A phenylalanine set among charged side chains distinguishes the largely helical binding site on the target, a Spo0A C-terminal domain-containing protein from Fournierella sp. A 92-residue minibinder was mutated against this site in steps, each compared with the best design so far, the parent. All structures and binding effects came from computer models rather than measurements.

Target sequence: MNIEREIFEELNRLGVPANLRGRDYIETAIELLMNVPGMGQQITRKLYPSVAKQYDTTPNRAERAIRHAVEVSWERGDPDTLRAYFGHTVRPTIKPTNSEYLCMVARRLAMRIDEGEG

Starting binder sequence: DRQDIIRYFYAFFFRFADDDEGSEFSRAIIRFFRNYMQFRRATFRLEDFMKQNRDNDDNREDLEELIEQLERRKRQLIEAIEELIEVLRRER

The two are predicted to dock like this:
Amino acid sequence: MNIEREIFEELNRLGVPANLRGRDYIETAIELLMNVPGMGQQITRKLYPSVAKQYDTTPNRAERAIRHAVEVSWERGDPDTLRAYFGHTVRPTIKPTNSEYLCMVARRLAMRIDEGEG
Amino acid sequence: DRQDIIRYFYAFFFRFADDDEGSEFSRAIIRFFRNYMQFRRATFRLEDFMKQNRDNDDNREDLEELIEQLERRKRQLIEAIEELIEVLRRER
């Protein structure tokens, strides 16, 4: 099973519509987090600029589109899936920041793939 | 194998995204990878649609829209590949 299909399916379960403006951006952001060591410590400095460069937009616009996608996900996502990703955070009933959302999804998908390979 | 190729592309992309204001090669690689990923996502959307709407004629207009999207992504990917090849030839 490939990582891109896993990201696509989990974002569907998380309630990010496939036609939403930030959908491509959030998929790319998660892919970058999963494939580039250290990216999670450099969200503002590297992640948003990298997404923006890939889609020929600005870092601020990429951040805003991702923020909107996270808002939609928090409101529409499958409750069991959201609990699995965010139920163990410091404030599990409060919508996560972009960084918290992206990094948690990337980390959990990476763990799932490692377990599936082992 | 495919995961290794994708990891390689993302590692390469990250390296060039830091410094590539003027590099023709860096822009061509970024454009290629963007279009490759967008094409793959369009295939995921069509695959899911076909699984959910297999015998439903009421969704013909939605299917045609997804096919048009896939054709558009195909053309864009081919153009990105051609540009990448052209850039590589100029670099010698």
């Amino acid at each position: 099973m490939n990582i891109e299909r896993e990201i696509f399916e989990e974002l569907n379960r998380l309630g990010v519509p496939a036609n939403l403006r930030g959908r491509d951006y959030i998929e790319t952001a998660i892919e970058l987090l999963m494939n580039v060591p250290g990216m999670g410590q450099q969200i503002t400095r590297k992640l948003y600029p990298s997404v923006a460069k890939q889609y020929d937009t600005t870092p601020n616009r990429a951040e805003r589109a991702i923020r909107h996608a996270v808002e939609v996900s928090w409101e529409r996502g499958d409750p069991d899936t959201l609990r699995a990703y965010f139920g163990h955070t410091v404030r599990p009933t409060i919508k996560p920041t972009n960084s918290e959302y992206l990094c948690m999804v990337a980390r959990r998908l990476a763990m799932r793939i490692d377990e599936g390979e082992g | 194998d495919r995961q290794d190729i994708i990891r390689y592309f993302y590692a390469f992309f990250f390296r060039f995204a830091d410094d590539d204001e003027g590099s023709e090669f860096s822009r061509a690689i970024i454009r290629f990878f963007r279009n490759y990923m967008q094409f793959r996502r369009a295939t995921f959307r069509l695959e899911d649609f076909m699984k959910q709407n297999r015998d439903n004629d009421d969704n013909r207009e939605d299917l045609e829209e997804l096919i048009e999207q896939l054709e558009r992504r195909k053309r864009q990917l081919i153009e990105a590949i051609e540009e990448l090849i052209e850039v590589l030839r100029r670099e010698r």

In the starting model, binder helix 1 lay against target Glu31, Leu32, Asn35 and nearby residues. Helix 2 placed Phe44 against target Phe8, with Arg40, Arg41 and Asp48 forming salt bridges around it.

## Step 1: Y10V

Y10V, in helix 1, made the modelled interaction much weaker. Binder Tyr10 had hydrogen-bonded to target Glu31 and rested against Glu31, Leu32 and Asn35, whereas the valine variant could not be placed reliably. Valine was probably too short to cover this patch.

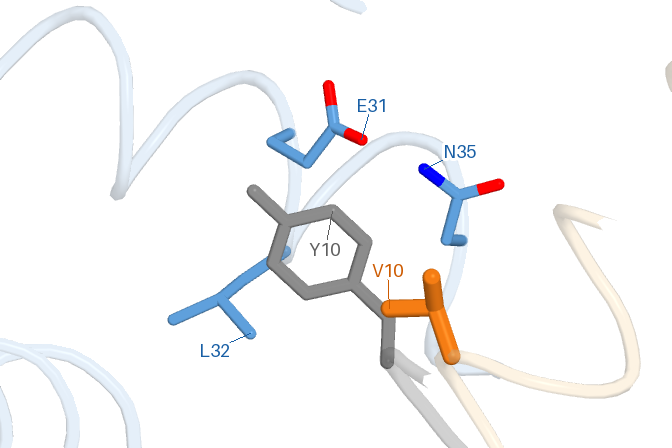
Y10V beside target Glu31, Leu32 and Asn35, with the old side chain gray, the new one orange and target residues blue. Dashes in these pictures mark polar contacts in a single prediction; only those that persist from model to model count as bonds in the text.

## Step 2: D48N

Predicted affinity fell with D48N, in helix 2. Binder Asp48 had formed a salt bridge with target Arg5, and the mutant's binding mode was uncertain. Asparagine keeps the size but loses the charge, which may have mattered all the more because binder Lys51 also lay close to that arginine.

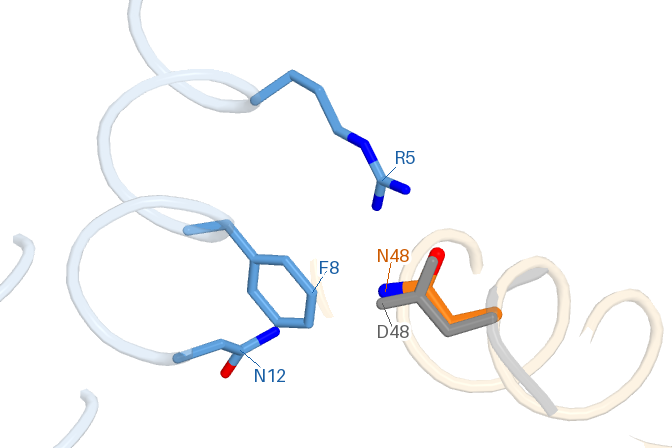
D48N laid onto the earlier pose, near target Arg5, Phe8 and Asn12.

## Step 3: F9Y

With F9Y, in helix 1, the modelled interaction grew stronger. Binder Phe9 had made no consistent contact, but Tyr9 leaned against target Gln54 and hydrogen-bonded to it. The added hydroxyl probably gave the ring a polar partner. Elsewhere, the backbone of binder Asp18 gained a hydrogen bond to target Lys53, and binder Tyr10 lost touch with target Asn35. F9Y was carried forward.

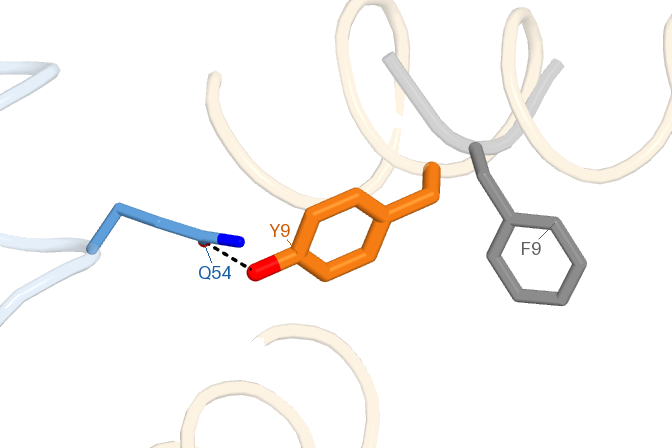
F9Y beside target Gln54.

## Step 4: I6T/R7I

The helix 1 pair I6T/R7I lowered predicted affinity sharply. In the parent, binder Ile6 had lain against target Glu4, and binder Arg7 against target Asn35. The variant yielded no dependable complex. Both replacements branch close to the backbone and could have changed how the helix met the target, but their effects could not be separated.

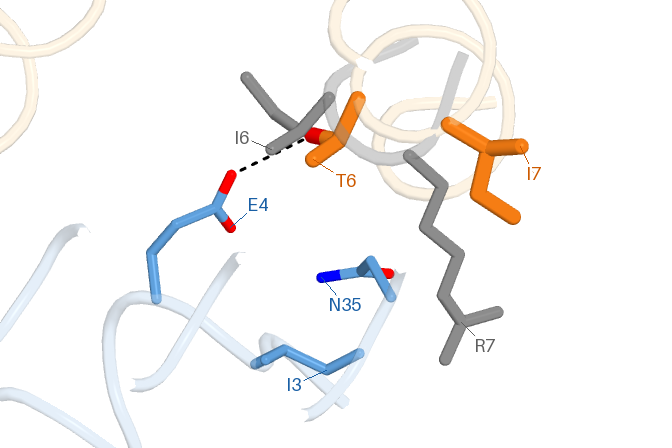
I6T/R7I near target Ile3, Glu4 and Asn35.

## Step 5: Y10F

Y10F, in helix 1, left the modelled interaction far weaker. Binder Tyr10 had contacted target Glu31 and Leu32, with a hydrogen bond to Glu31, and no trustworthy arrangement emerged for Phe10. Phenylalanine lacks the hydroxyl, so this particular parent may have depended on that bond.

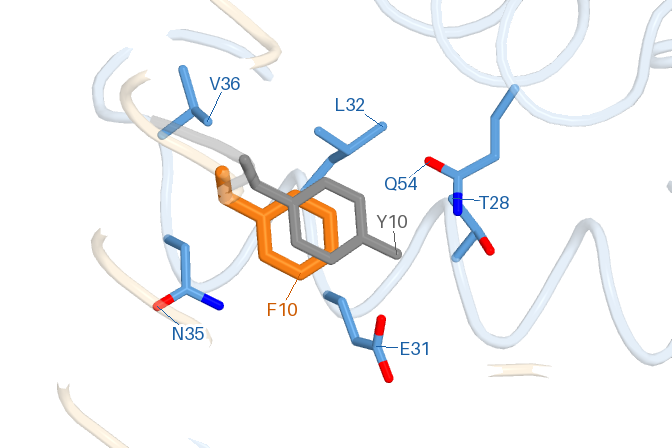
Y10F among target residues including Glu31, Leu32 and Asn35.

## Step 6: R73W

A large fall in predicted affinity followed R73W, in helix 3. Binder Arg73 had only grazed target Asp24, and the mutant's position on the target was unresolved. Losing a positive charge near an acidic residue may have contributed, but so slight a contact did not explain the size of the effect.

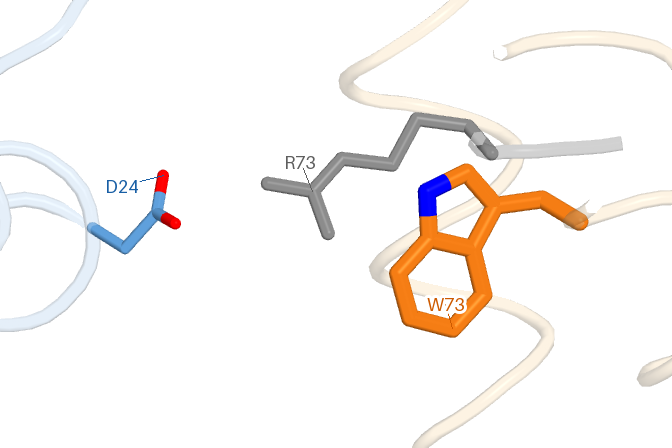
R73W near target Asp24.

## Step 7: R7Q

R7Q, in helix 1, greatly weakened the modelled interaction. Binder Arg7 had rested against target Asn35, while the glutamine variant could not be docked with confidence. Arginine's reach, or its charge on a partly acidic target surface, may have been needed. This loss could also account for step 4 without implicating I6T.

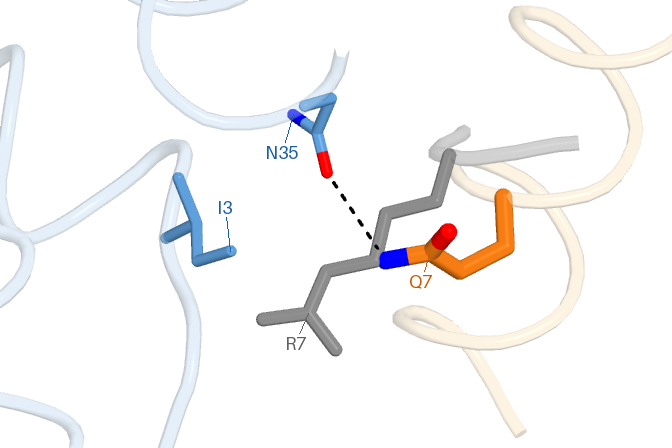
R7Q near target Ile3 and Asn35.

## Step 8: F33L/E61K

Predicted affinity dropped steeply with F33L/E61K, in helices 2 and 3 respectively. Binder Phe33 had merely brushed target Gln54, Glu61 had made no lasting contact, and the variant gave no reliable binding mode. The contacts did not explain the result. Either the smaller side chain or the charge reversal might have disturbed the binder's own fold.

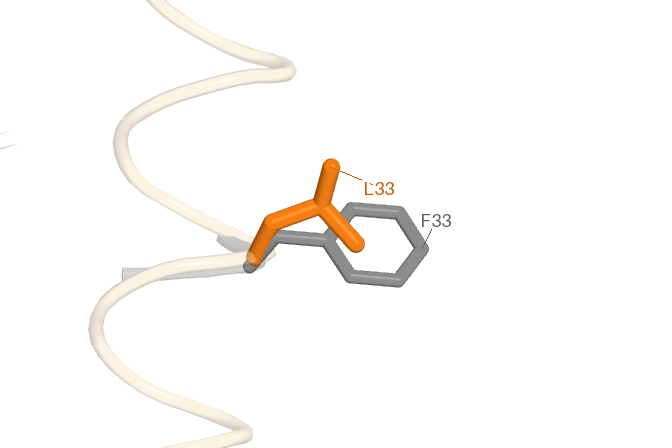
F33L, with no target residue close enough to be drawn.

## Step 9: A11Q

A11Q, in helix 1, raised predicted affinity. Binder Ala11 had scarcely reached target Asn35 and Val36. Gln11 lay against Asn35, Val36 and Pro37 and hydrogen-bonded to the Asn35 backbone, so its length and amide appeared to suit the place where this target helix turns into a loop. Binder Gln3 also gained a hydrogen bond to target Glu4, while the bond from binder Asp18 to target Lys53 disappeared. A11Q joined F9Y in the parent.

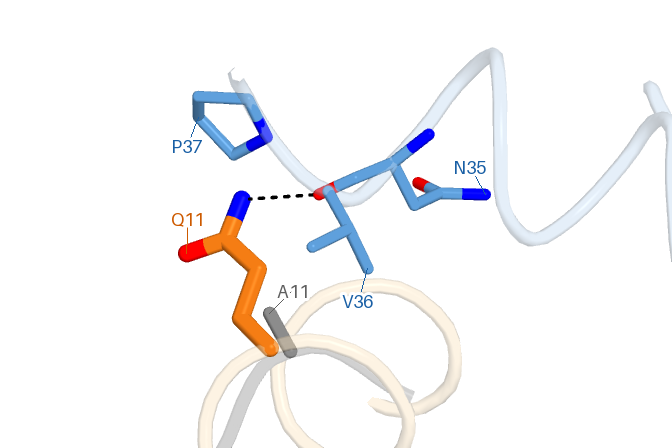
A11Q beside target Asn35, Val36 and Pro37.

## Step 10: F14Y/F44W

The modelled interaction became much weaker with F14Y/F44W, in helices 1 and 2. In this parent, binder Phe14 had contacted target Lys53 and Gln54. Binder Phe44 had sat against target Glu4, Arg5 and Phe8, with a backbone hydrogen bond to Arg5. The variant's placement was unreliable. Both side chains became larger and more polar, and this step could not show which was responsible.

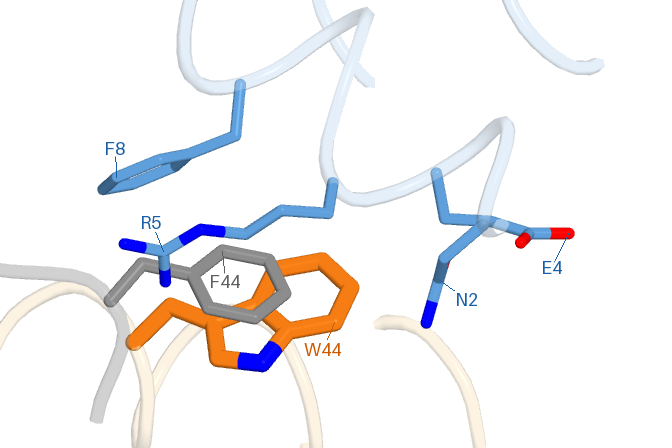
F44W near target Asn2, Glu4, Arg5 and Phe8.

## Step 11: A17V

A17V, in helix 1, left predicted affinity about the same. Binder Ala17 had touched target Lys53 and made a backbone hydrogen bond to it, whereas Val17 met target Lys46, Pro49 and Ser50. Binder Phe13 picked up target Lys53 and Gln54 as binder Phe14 moved from them to target Val36, and binder Gln11 lost its packing against target Asn35. The larger side chain seemed to trade one set of contacts for another, and it was not kept.

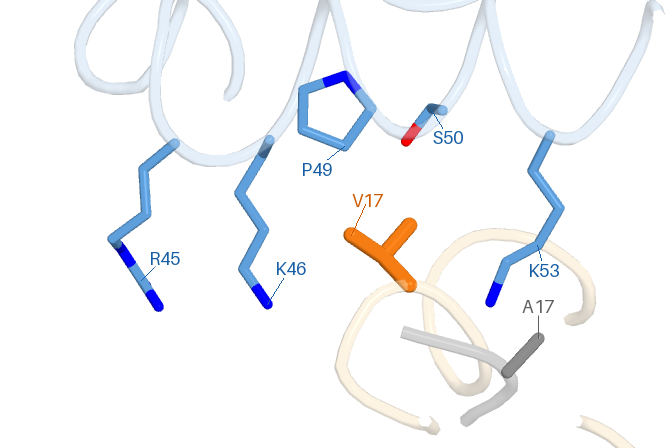
A17V near target Lys46, Pro49, Ser50 and Lys53, with the old binder laid onto the new pose.

## Step 12: Y10F

Applied to the parent containing Gln11, Y10F in helix 1 barely changed the modelled interaction. Binder Phe10 gave up tyrosine's hydrogen bond to target Glu31 and its contact with Asn35, but covered Thr28, Glu31 and Leu32. Around target Glu4, binder Arg2, Gln3 and Met37 lost interactions while Arg40 gained packing. The parent differed from that of step 5 only by A11Q, suggesting that Gln11 anchored the helix well enough to make the hydroxyl dispensable. The parent was retained.

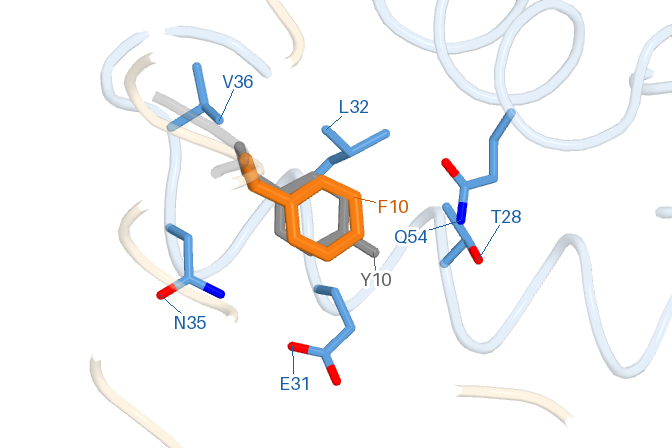
Y10F with target Thr28, Glu31, Leu32 and their neighbours.

## Step 13: Y10R

Y10R, in helix 1, cut predicted affinity severely. Binder Tyr10 had bonded to target Glu31 while covering Leu32 and Asn35, and no credible complex was obtained with arginine. Although arginine could in principle pair with Glu31, its flexible, charged side chain was probably a poor substitute for a flat ring over Leu32.

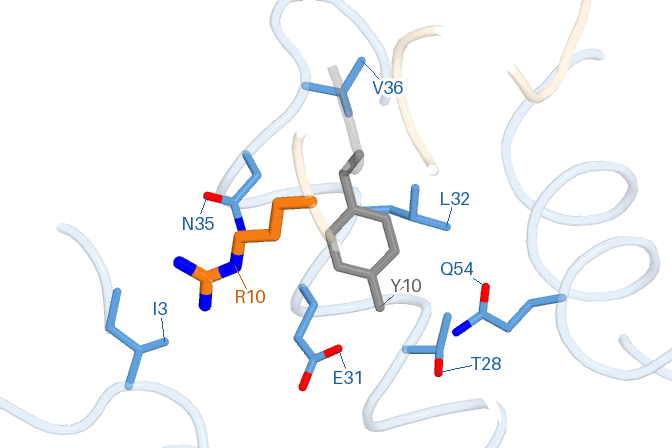
Y10R laid onto the earlier pose, near target Glu31, Leu32 and Asn35.

## Step 14: I6E

After I6E, in helix 1, the modelled interaction was far weaker. Binder Ile6 had lain against target Glu4, and the mutant had no well-defined placement. Putting a carboxylate beside that glutamate probably replaced a nonpolar contact with repulsion.

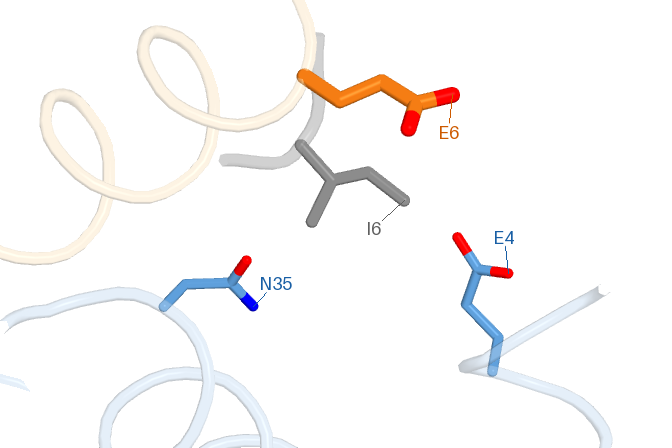
I6E laid onto the earlier pose, near target Glu4 and Asn35.

## Step 15: F13L

Predicted affinity rose with F13L, in helix 1. Binder Phe13 had made no consistent contact in this parent, but Leu13 fitted against target Ser50, Lys53 and Gln54. Binder Phe14 regained target Val36, Met39 and Lys46, its partners in the starting model. The smaller side chain may have let the helix seat better, outweighing lost interactions of binder Gln3 and Ile6 with target Glu4 and lost packing of binder Gln11 against target Asn35. F13L was carried forward.

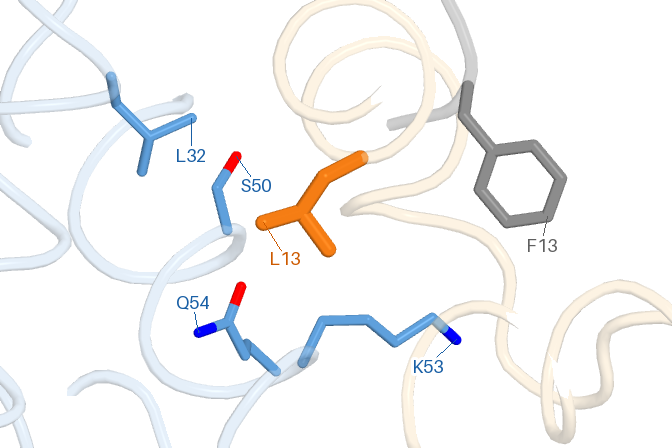
F13L near target Leu32, Ser50, Lys53 and Gln54, with the old binder laid onto the new pose.

## Step 16: Q11E/F44W

Q11E/F44W, in helices 1 and 2, made little difference to predicted affinity. Binder Glu11, lacking glutamine's side-chain donor, lost the hydrogen bond to the target Asn35 backbone and only skimmed Asn35 and Val36. Binder Trp44 kept phenylalanine's packing against target Glu4, Arg5 and Phe8, though not the backbone bond to Arg5. Binder Gln3 and Arg7 lost contact with target Ile3 and Asn35 respectively.

Tryptophan could therefore be accommodated here, casting some suspicion on F14Y in step 10, although the parents differed and opposing effects might have cancelled. Neither mutation was kept.

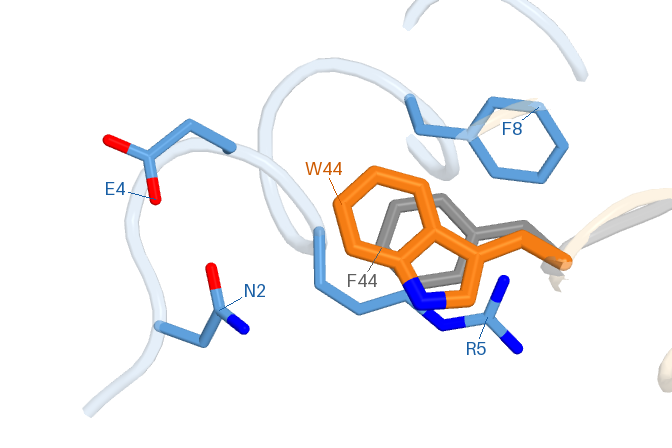
F44W beside target Asn2, Glu4, Arg5 and Phe8.

## Step 17: Y10F/F16V

Y10F/F16V, both in helix 1, strengthened the modelled interaction. Binder Phe10 still covered target Glu31, Leu32 and Asn35, without the hydrogen bond. Binder Val16, like Phe16 before it, had only glancing contact with target Lys53. Binder Met37 lost contact with target Glu4, and binder Arg41 lost its salt bridge to target Glu31. These contacts did not explain the gain, and neither mutation was tested alone on this parent. Both were kept.

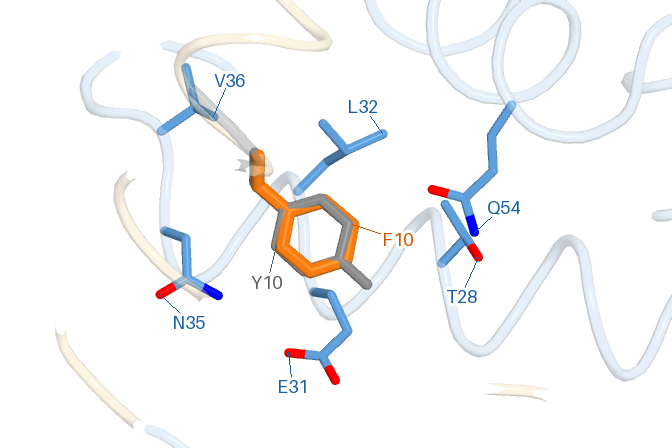
Y10F near target residues including Glu31, Leu32 and Asn35.

## The resulting design

The best design overall carried F9Y/Y10F/A11Q/F13L/F16V, all in helix 1. Its predicted affinity was far higher than that of the starting binder, and its interface was modelled with confidence.

Final binder sequence: DRQDIIRYYFQFLFRVADDDEGSEFSRAIIRFFRNYMQFRRATFRLEDFMKQNRDNDDNREDLEELIEQLERRKRQLIEAIEELIEVLRRER

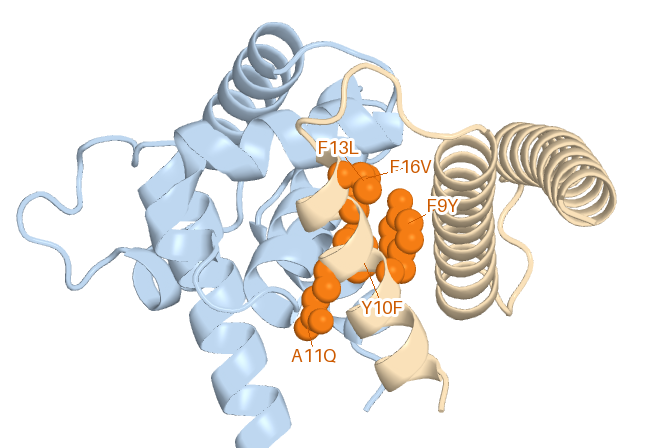
The whole final complex, with the target pale blue, the binder pale orange and the side chains that differ from the start as orange spheres.

## What the predictions favored

On binder helix 1, the predictions favored an aromatic ring at position 10, over target Glu31, Leu32 and Asn35. Valine and arginine fared badly there, and phenylalanine was tolerated only in designs containing Gln11. They also favored tyrosine at 9 to bond with target Gln54, glutamine at 11 to reach the target Asn35 backbone, and leucine at 13 against target Ser50, Lys53 and Gln54. Binder Phe14 supplied packing against target Val36, Met39 and Lys46.

On helix 2, the models paired an aromatic residue at binder position 44 with target Phe8 and preferred a negative charge at 48, opposite target Arg5. Binder Arg40 bridged to target Glu4, and binder Arg41 to target Asp24 and Glu27, though neither arginine was varied.

The predictions argued against an acidic residue at binder position 6, beside target Glu4, and against shortening binder Arg7 to glutamine. They also discouraged R73W and F33L/E61K, showing that positions with little target contact were not necessarily free to change.